The target is the MPN domain of UPF0758 protein SRU_2338 from Salinibacter ruber.

Target sequence: QVTCPADVADVYGPLLRDLDKEVFKVVHLNTANVIIGDYTVSEGGLSSSVVEPRGVFEQAILDDAAAVICLHNHPSGNPEPSREDIRITRQLAEAGGTMGIPVHDHLIIAGTKHTSLAERGVI

Starting nanobody binder, numbered sequentially along the chain: EVQLVESGGGLVQPGGSLTLSCAASGSTSSIDFTAWYRQAPGKKRELVAGIFSRGITRYMDSVKGRFTISRDNAKNSVYLQMNSLRAEDTAVYYCAAYILAPGTISVYWGQGTLVTVSS

Predicted complex (target, then binder):
């Protein structure tokens, strides 16, 4: 059961921190905030590919998710969000809220560090 | 852009049925998700049912098994079949269409159609 950003980072940090490319994943949660699955939206980095909001929400519905958490890694080790990270987070959260699939957070995994955009007030 | 016109609302007795229609015009090939929302007096607008362009559907719990959303691509229309209607289904029903493109998320709303369920 997810209760804070560190819970997600503990599960996904080891899977993502050593990758040599950016991977954008969406974690699917049930009504009790238990992780029930995840979906890789893009590989090869956000600068070389564009996150497709349709795919985020279609796959969440297919998995019967009540809510999602977005995450991606920065191979550089820099945990700071880019302007694009902030923009996509706000867009997904706004659409999710009206579509009934809340985006609880977006986590950036950078080495052993992580940044929660919800804690930063982005969403 | 996208224009939406709802139709099919009306007065119906409890247990009855209605079919709502949402006809889209304009840039309809760009629509990724179309949904019905409803708003009863004094309440917030809430999602009733939605359908993605690929056919994946979502329903609020209170309408599952009673309402069916469907799409006719040739007519650029989305339908809400409402069966076993109850007084609590009384509301203005709105159609909304979403364009979920990278970097741009847009929503377009119709003007609504009134459904009244009353004995």
């Amino acid at each position: 059961q997810v209760t804070c950003p560190a819970d997600v980072a503990d599960v996904y940090g080891p899977l993502l921190r050593d990758l040599d490319k950016e991977v954008f994943k969406v974690v699917h949660l049930n009504t009790a905030n238990v992780i029930i699955g995840d979906y890789t939206v893009s590989e090869g980095g956000l600068s070389s590919s564009v996150v497709e909001p349709r795919g985020v929400f279609e796959q969440a519905i297919l998995d019967d998710a009540a809510a999602v958490i977005c995450l991606h890694n920065h191979p550089s080790g820099n945990p700071e969000p880019s302007r694009e990270d902030i923009r996509i987070t706000r867009q997904l959260a706004e659409a999710g809220g009206t579509m009934g699939i809340p985006v609880h957070d977006h986590l950036i995994i950078a080495g052993t560090k992580h940044t929660s955009l919800a804690e930063r007030g982005v969403i | 852009e996208v224009q939406l016109v709802e139709s099919g609302g009306g007065l119906v007795q409890p247990g009855g049925s209605l079919t709502l229609s949402c006809a889209a015009s304009g840039s309809t090939s760009s629509i990724d998700f179309t949904a019905w929302y409803r708003q009863a007096p004094g309440k917030k607008r809430e999602l009733v049912a939605g359908i993605f362009s690929r056919g994946i559907t979502r329903y609020m719990d209170s309408v599952k098994g009673r309402f069916t959303i469907s799409r006719d691509n040739a007519k650029n229309s989305v339908y809400l079949q409402m069966n076993s209607l109850r007084a609590e289904d009384t509301a203005v029903y709105y159609c909304a269409a979403y364009i979920l493109a990278p970097g741009t998320i847009s929503v377009y709303w119709g003007q609504g159609t009134l459904v009244t369920v009353s004995s």

Every structure and outcome here is a model's prediction; none comes from an experiment.

## Trial 1: Binder positions 52 and 53

Suppose p.Phe52Tyr and p.Ser53Thr are introduced into the binder's CDR2. Phe52 lies against target Phe57, Glu58, Ile61 and Met99, while Ser53 only grazes target Arg54 and Glu58. What happens to binding?

It is predicted to weaken greatly, so the starting design stays. No reliable bound structure emerges. An added hydroxyl may suit that largely nonpolar patch poorly, but the two swaps cannot be separated here.

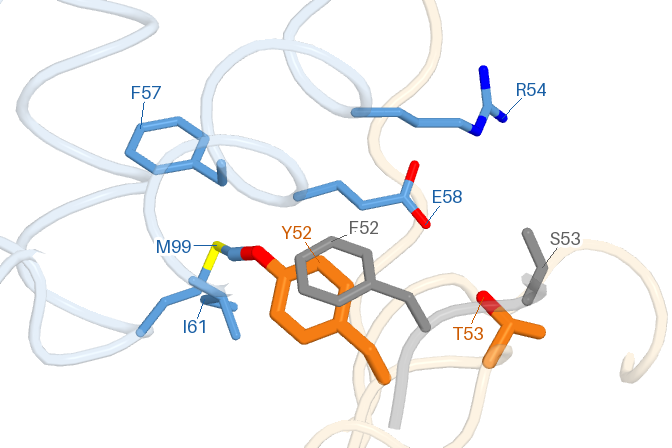
The swaps p.Phe52Tyr and p.Ser53Thr, with old side chains in gray, new ones in orange, and target Arg54, Phe57, Glu58, Ile61 and Met99 in blue. The close-ups each come from a single predicted structure, whose polar contacts are dashed; the text goes by what most predictions agree on, which may be fewer bonds.

## Trial 2: Binder positions 104 and 105

In the binder's CDR3, Thr104 brushes target Gln91, and Ile105 rests on target Pro53, Gln91 and Ala95. Is p.Thr104Asp with p.Ile105Val an upgrade?

Yes, a predicted upgrade, and both swaps are kept. Asp104 still hardly meets the target, Val105 gives up target Ala95, and binder Tyr98 settles against target Thr98. The loop may sit more comfortably, though the contacts do not show which swap helps.

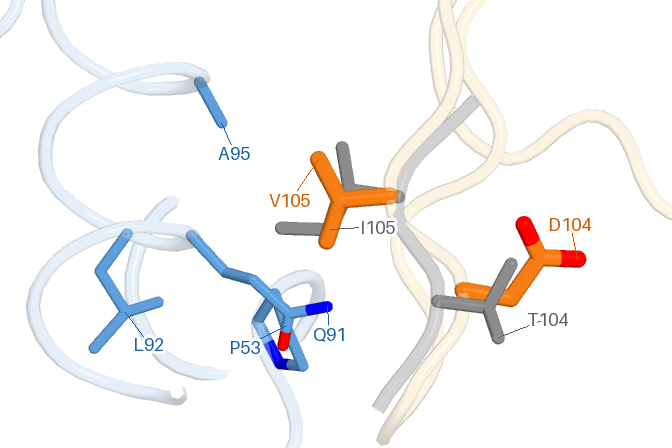
The swaps p.Ile105Val and p.Thr104Asp near target Pro53, Gln91, Leu92 and Ala95.

## Trial 3: Binder positions 57 and 100

Binder Thr57 skims target Ile61. Binder Leu100 contacts target Pro53, Arg54 and Met99, and shares a backbone-to-backbone hydrogen bond with that arginine. After p.Thr57Phe and p.Leu100Val, does the nanobody bind more or less avidly?

Far less avidly, the prediction says, and both swaps are dropped. The binder cannot be placed with confidence. Valine may be too short to replace leucine, or the new phenylalanine may disturb CDR2.

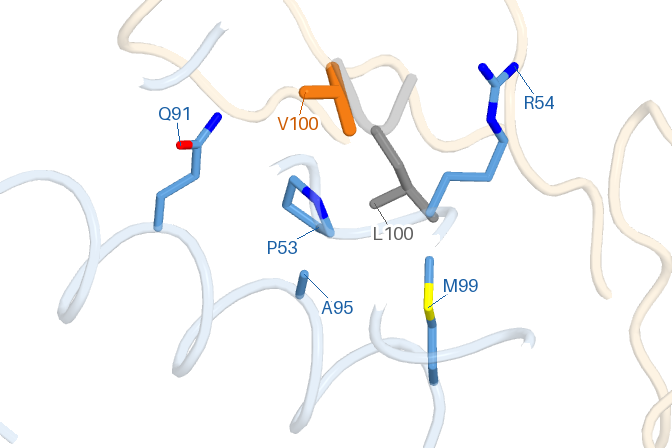
The swap p.Leu100Val among target Pro53, Arg54, Gln91, Ala95 and Met99.

## Trial 4: Binder position 98

Binder Tyr98 leans on target Thr98 and Met99 and hydrogen-bonds to the threonine. Suppose p.Tyr98Phe is introduced. What happens to binding?

It is predicted to improve, and the swap joins the best design so far. Phe98 loses the hydrogen bond but stays against both residues, while binder Ile56 slips off target Ile61. Burying a hydroxyl means stripping away its water, and this one's bond may not repay that cost.

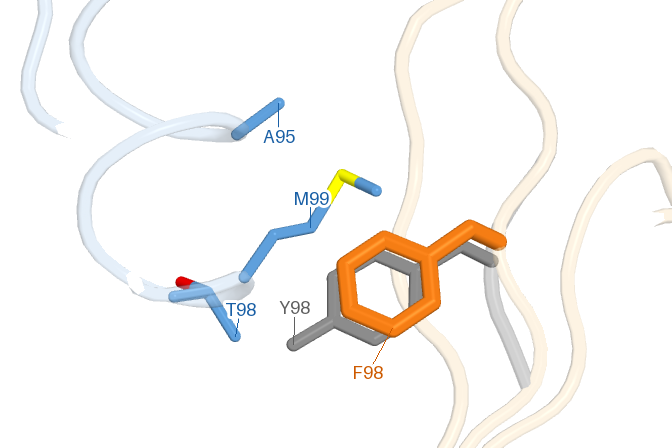
The swap p.Tyr98Phe beside target Ala95, Thr98 and Met99.

## Trial 5: Binder position 100

Binder Leu100 sits against target Pro53, Arg54 and Met99, with its backbone bond to the arginine. Is p.Leu100Phe an upgrade?

No, a large predicted downgrade, so leucine stays. Phe100 reaches the same residues, but the backbone bond disappears. Binder Asp32 also stops packing against target Arg54, and binder Pro102 leaves target Pro53. The site seems sensitive to shape, with the ring probably nudging CDR3 out of position.

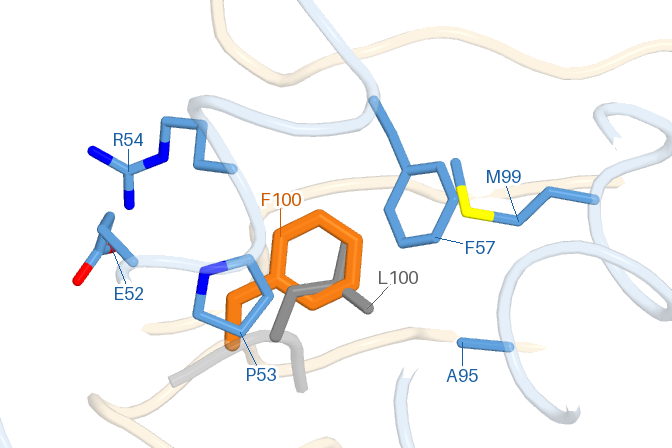
The swap p.Leu100Phe among target Glu52, Pro53, Arg54, Phe57, Ala95 and Met99.

## Trial 6: Binder positions 98 and 100

Binder Phe98 covers target Thr98 and Met99, and binder Leu100 meets target Pro53, Arg54 and Met99. After p.Phe98Leu and p.Leu100Phe, is binding more or less avid?

Less avid, as modelled, and neither swap is kept. Leu98 loses target Met99, while Phe100 adds target Ala95 but lacks the backbone bond. Despite some new contacts elsewhere, binder Pro102 comes off target Glu52 and Pro53. Trading the ring between these positions apparently fails to preserve the loop's fit.

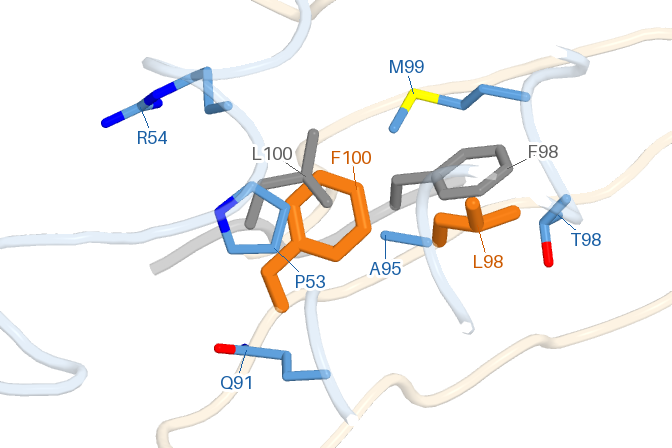
The swaps p.Leu100Phe and p.Phe98Leu near target Pro53, Arg54, Ala95, Thr98 and Met99.

## Trial 7: Binder positions 58 and 100

Binder Arg58 lies along target Ile61 and Ile101, and binder Leu100 against target Pro53, Arg54 and Met99. Suppose p.Arg58Lys and p.Leu100Phe are made together. What happens to binding?

It is expected to weaken, so the best design so far stands. Lys58 retains only target Ile61. Phe100 again lacks the backbone bond, and binder Pro102 loses target Glu52 and Pro53. A new backbone bond between binder Gly103 and target Val51 suggests that the loop shifts, seemingly without making up the loss.

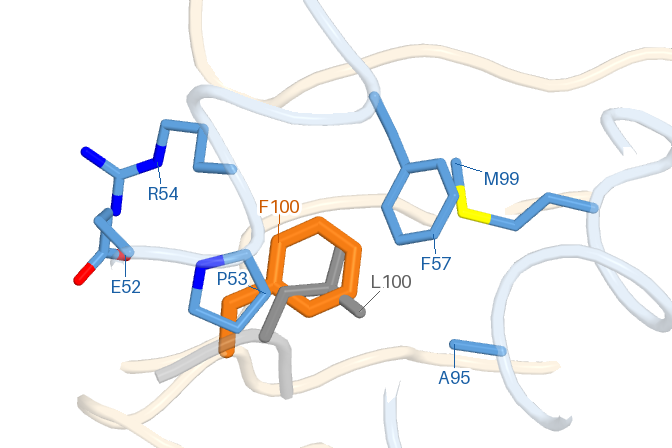
The swap p.Leu100Phe with target Glu52, Pro53, Arg54, Phe57, Ala95 and Met99.

## Trial 8: Binder position 58

Binder Arg58 touches target Ile61 and Ile101. Is p.Arg58Ile an upgrade?

No, more of a sidegrade in the prediction, and arginine stays. Ile58 keeps target Ile61 but not Ile101, and binder Leu100 loses target Met99. Nonpolar contact with target Ile61, which either side chain can supply, may matter more here than charge.

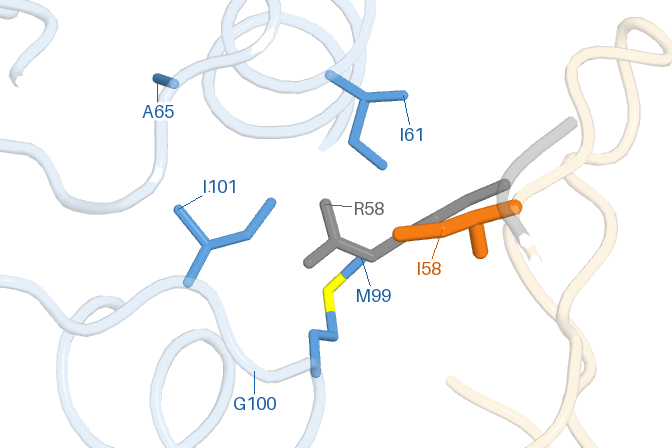
The swap p.Arg58Ile near target Ile61, Ala65, Met99, Gly100 and Ile101.

## Trial 9: Binder positions 98 and 103

Binder Phe98 presses on target Thr98 and Met99, while binder Gly103 just reaches target Arg87 and Gln91. After p.Phe98Ala and p.Gly103Pro, does the nanobody bind more or less avidly?

Much less avidly, by prediction, and the pair is discarded. Ala98 scarcely reaches target Thr98. Pro103 makes a backbone hydrogen bond to target Gln91, but binder Leu100 loses target Pro53 and its bond to target Arg54. Removing the ring probably leaves a gap, and proline may constrain the loop; either could be responsible.

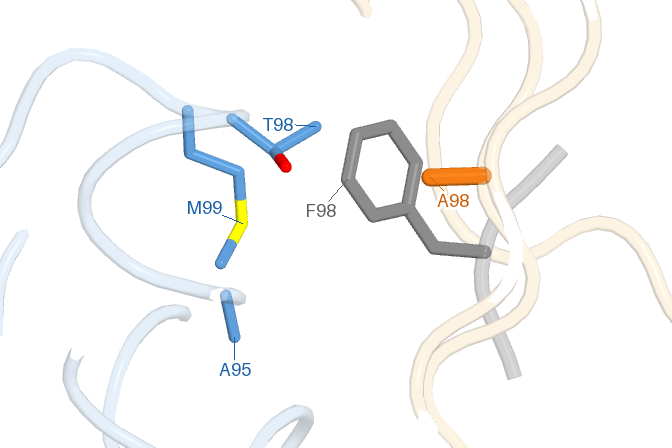
The swap p.Phe98Ala beside target Ala95, Thr98 and Met99.

## Trial 10: Binder positions 32 and 102

Asp32, in the binder's CDR1, forms a salt bridge with target Arg54, and binder Pro102 nestles against target Val50, Glu52 and Pro53. Suppose p.Asp32Gln and p.Pro102Asn are introduced. What happens to binding?

Predicted binding falls sharply, so neither is kept. There is no dependable complex to inspect. One swap removes a paired charge and the other replaces a rigid ring with a flexible polar residue, so both are plausible causes.

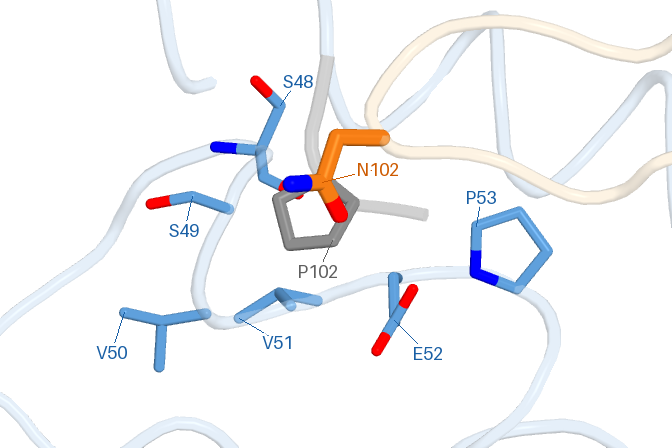
The swap p.Pro102Asn along the target stretch from Ser48 to Pro53.

## Trial 11: Binder position 105

Binder Val105 contacts target Pro53 and Gln91. Is p.Val105Ile, which restores the starting residue, an upgrade?

No, a computed sidegrade, and valine remains. Ile105 meets the same residues, while binder Ile56 regains target Ile61 and binder Arg58 loses target Ile101. Either branched side chain seems to fit. This hints that Asp104 contributes to the gain in trial 2, though it is never tested alone.

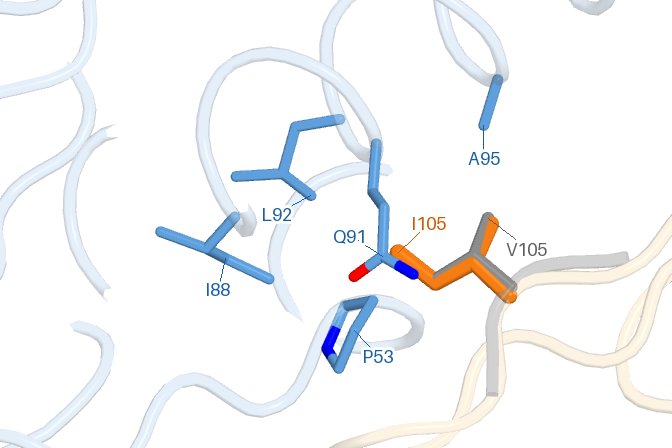
The swap p.Val105Ile among target Pro53, Ile88, Gln91, Leu92 and Ala95.

## Trial 12: Binder position 101

Binder Ala101 makes only glancing contact with target Pro53. After p.Ala101Gln, is binding more or less avid?

Apparently neither; predicted binding looks about the same, and alanine stays. Gln101 is just as marginal to the interface, so its longer side chain probably extends into water.

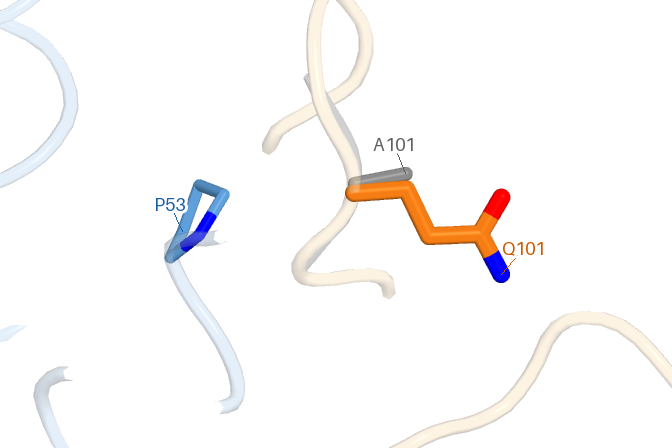
The swap p.Ala101Gln beside target Pro53.

## Trial 13: Binder positions 100 and 102

Binder Leu100 rests on target Pro53, Arg54 and Met99, and binder Pro102 on target Val50, Glu52 and Pro53. Suppose p.Leu100Trp and p.Pro102Ile are introduced. What happens to binding?

It is predicted to weaken severely, and both swaps are dropped. No trustworthy bound arrangement is found. Tryptophan may overfill a site that already takes phenylalanine poorly, and losing proline may loosen the loop.

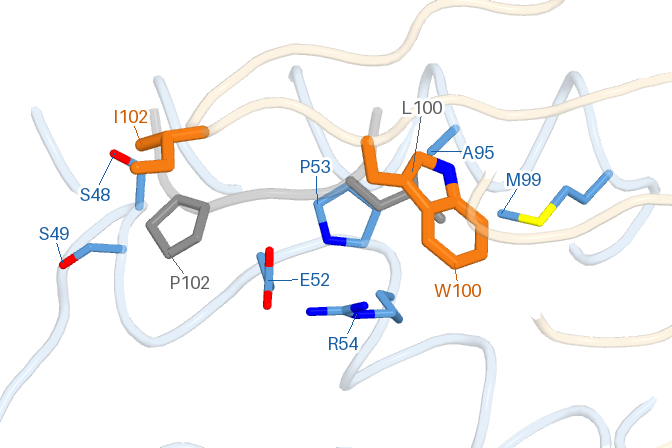
The swaps p.Leu100Trp and p.Pro102Ile near target Glu52, Pro53, Arg54, Ala95 and Met99.

## Trial 14: Binder position 54

The binder's Arg54 makes a salt bridge with target Glu58, but also lies near the like charge of the target's own Arg54. Is p.Arg54Tyr an upgrade?

No, a predicted downgrade, so arginine is retained. Tyr54 lies against target Arg54, with both the repulsion and the salt bridge gone. The bridge is probably worth more than the repulsion costs.

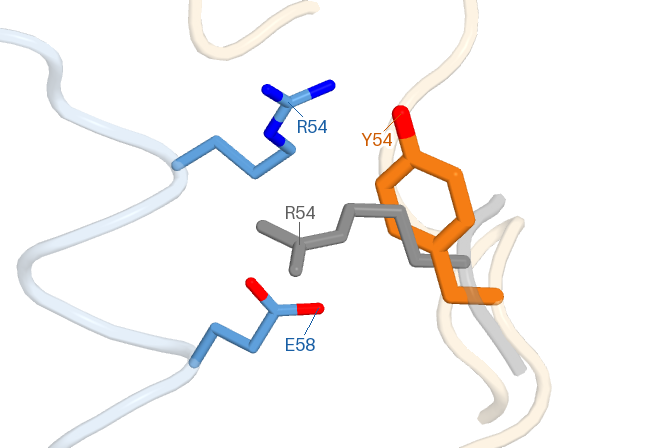
The binder swap p.Arg54Tyr with target Arg54 and Glu58.

## Trial 15: Binder positions 53 and 107

Neither Ser53 nor Val107 of the binder has a lasting contact with the target. After p.Ser53Thr and p.Val107Ile, does the nanobody bind more or less avidly?

More avidly, as modelled, and this becomes the best design so far. Ile107 reaches target Thr98, while Thr53 still has no steady partner. Binder Ile56 regains target Ile61, and binder Arg58 adds a hydrogen bond to the backbone of target Met99. Isoleucine may extend the interface and threonine may steady CDR2, but neither can be credited alone. That threonine is tolerated here also points to p.Phe52Tyr as the likelier problem in trial 1.

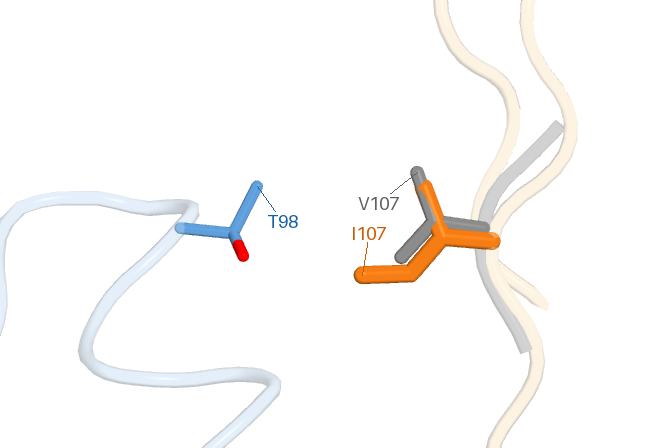
The swap p.Val107Ile beside target Thr98.

## Trial 16: Binder positions 58 and 100

Binder Arg58 now contacts target Ile61 and Ile101 and hydrogen-bonds to the backbone of target Met99 and Gly100. Binder Leu100 meets target Pro53 and Arg54, its backbone bond intact. Suppose p.Arg58Lys and p.Leu100Phe are made in this setting. What happens to binding?

It is again predicted to weaken, and the pair is set aside. Lys58 keeps only target Ile61. Phe100 gains target Met99 but loses the backbone bond, and binder Pro102 leaves target Glu52. Lost hydrogen bonds at either swapped position could explain the decline.

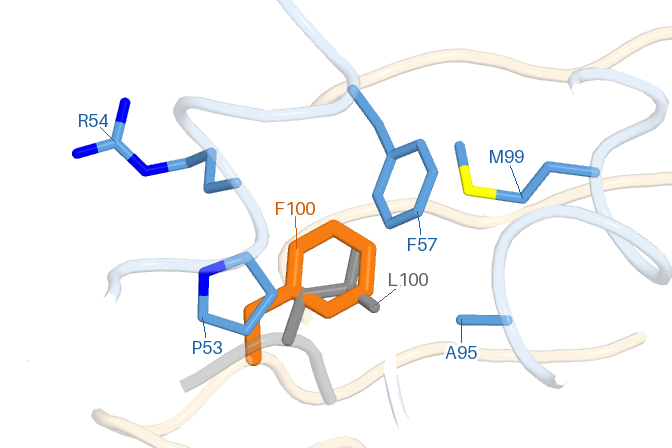
The swap p.Leu100Phe near target Pro53, Arg54, Phe57, Ala95 and Met99.

## Trial 17: Binder position 100

Binder Leu100 lies against target Pro53 and Arg54 and pairs with the latter's backbone. Is p.Leu100Tyr an upgrade?

No, a predicted downgrade, and leucine stays. Tyr100 touches target Pro53, Ala95 and Met99 and hydrogen-bonds to target Thr98, but leaves target Arg54 altogether. Binder Tyr37, Phe52 and Phe98 lose their packing against target Thr98, Phe57 and Met99, respectively. The ring seems to win its contacts at its neighbours' expense.

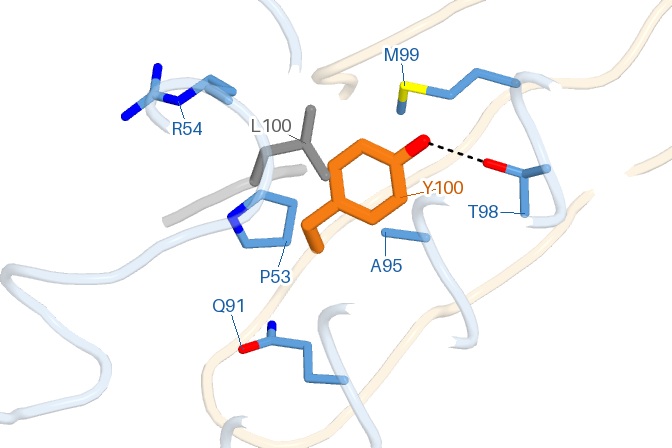
The swap p.Leu100Tyr among target Pro53, Arg54, Gln91, Ala95, Thr98 and Met99.

## What the predictions favor

The best design overall comes from trial 15 and carries p.Ser53Thr, p.Tyr98Phe, p.Thr104Asp, p.Ile105Val and p.Val107Ile. It is predicted to bind far better than the starting design, with moderate confidence in the modelled interface.

Final sequence: EVQLVESGGGLVQPGGSLTLSCAASGSTSSIDFTAWYRQAPGKKRELVAGIFTRGITRYMDSVKGRFTISRDNAKNSVYLQMNSLRAEDTAVYYCAAFILAPGDVSIYWGQGTLVTVSS

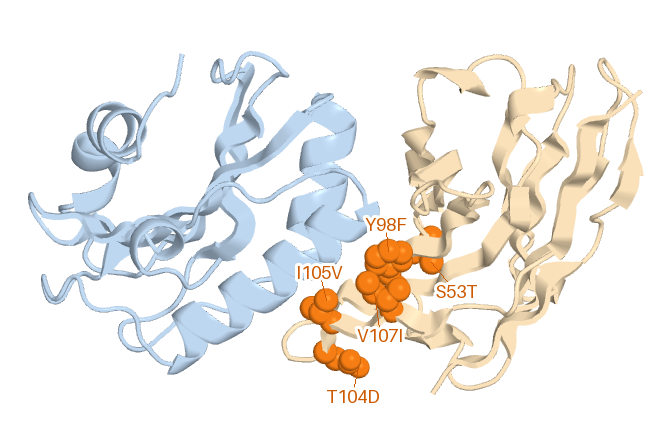
The whole final complex, with the target in pale blue, the binder in pale orange and side chains that differ from the start as orange spheres.

The predictions favor a closely fitted, largely nonpolar CDR3. Binder position 100 prefers leucine, which lies against target Pro53 and permits the backbone bond to target Arg54. Position 98 prefers phenylalanine to tyrosine over target Thr98 and Met99. Binder Pro102 covers target Val50, Glu52 and Pro53, position 105 accepts valine or isoleucine, and binder Ile107 joins framework Tyr37 and Trp109 around target Thr98.

In CDR2, binder Phe52 and Ile56 cover the helix around target Ile61, and complementary charges lie alongside: binder Arg54 pairs with target Glu58, and Asp32 of CDR1 with target Arg54. Only the first of these bridges is tested by a lone swap. Binder Arg58 bonds to the target's backbone in the final design, although isoleucine does about as well in an earlier one, and position 101 tolerates glutamine.

Above all, the predictions argue against aromatic rings at binder position 100, and they also disfavor trading binder Arg54 for tyrosine. Paired swaps suggest, less firmly, that one should avoid shrinking binder Phe98 or Leu100, adding a hydroxyl to Phe52, or replacing Asp32 or Pro102. On this target, new contacts seem to be worth little if they unseat CDR3.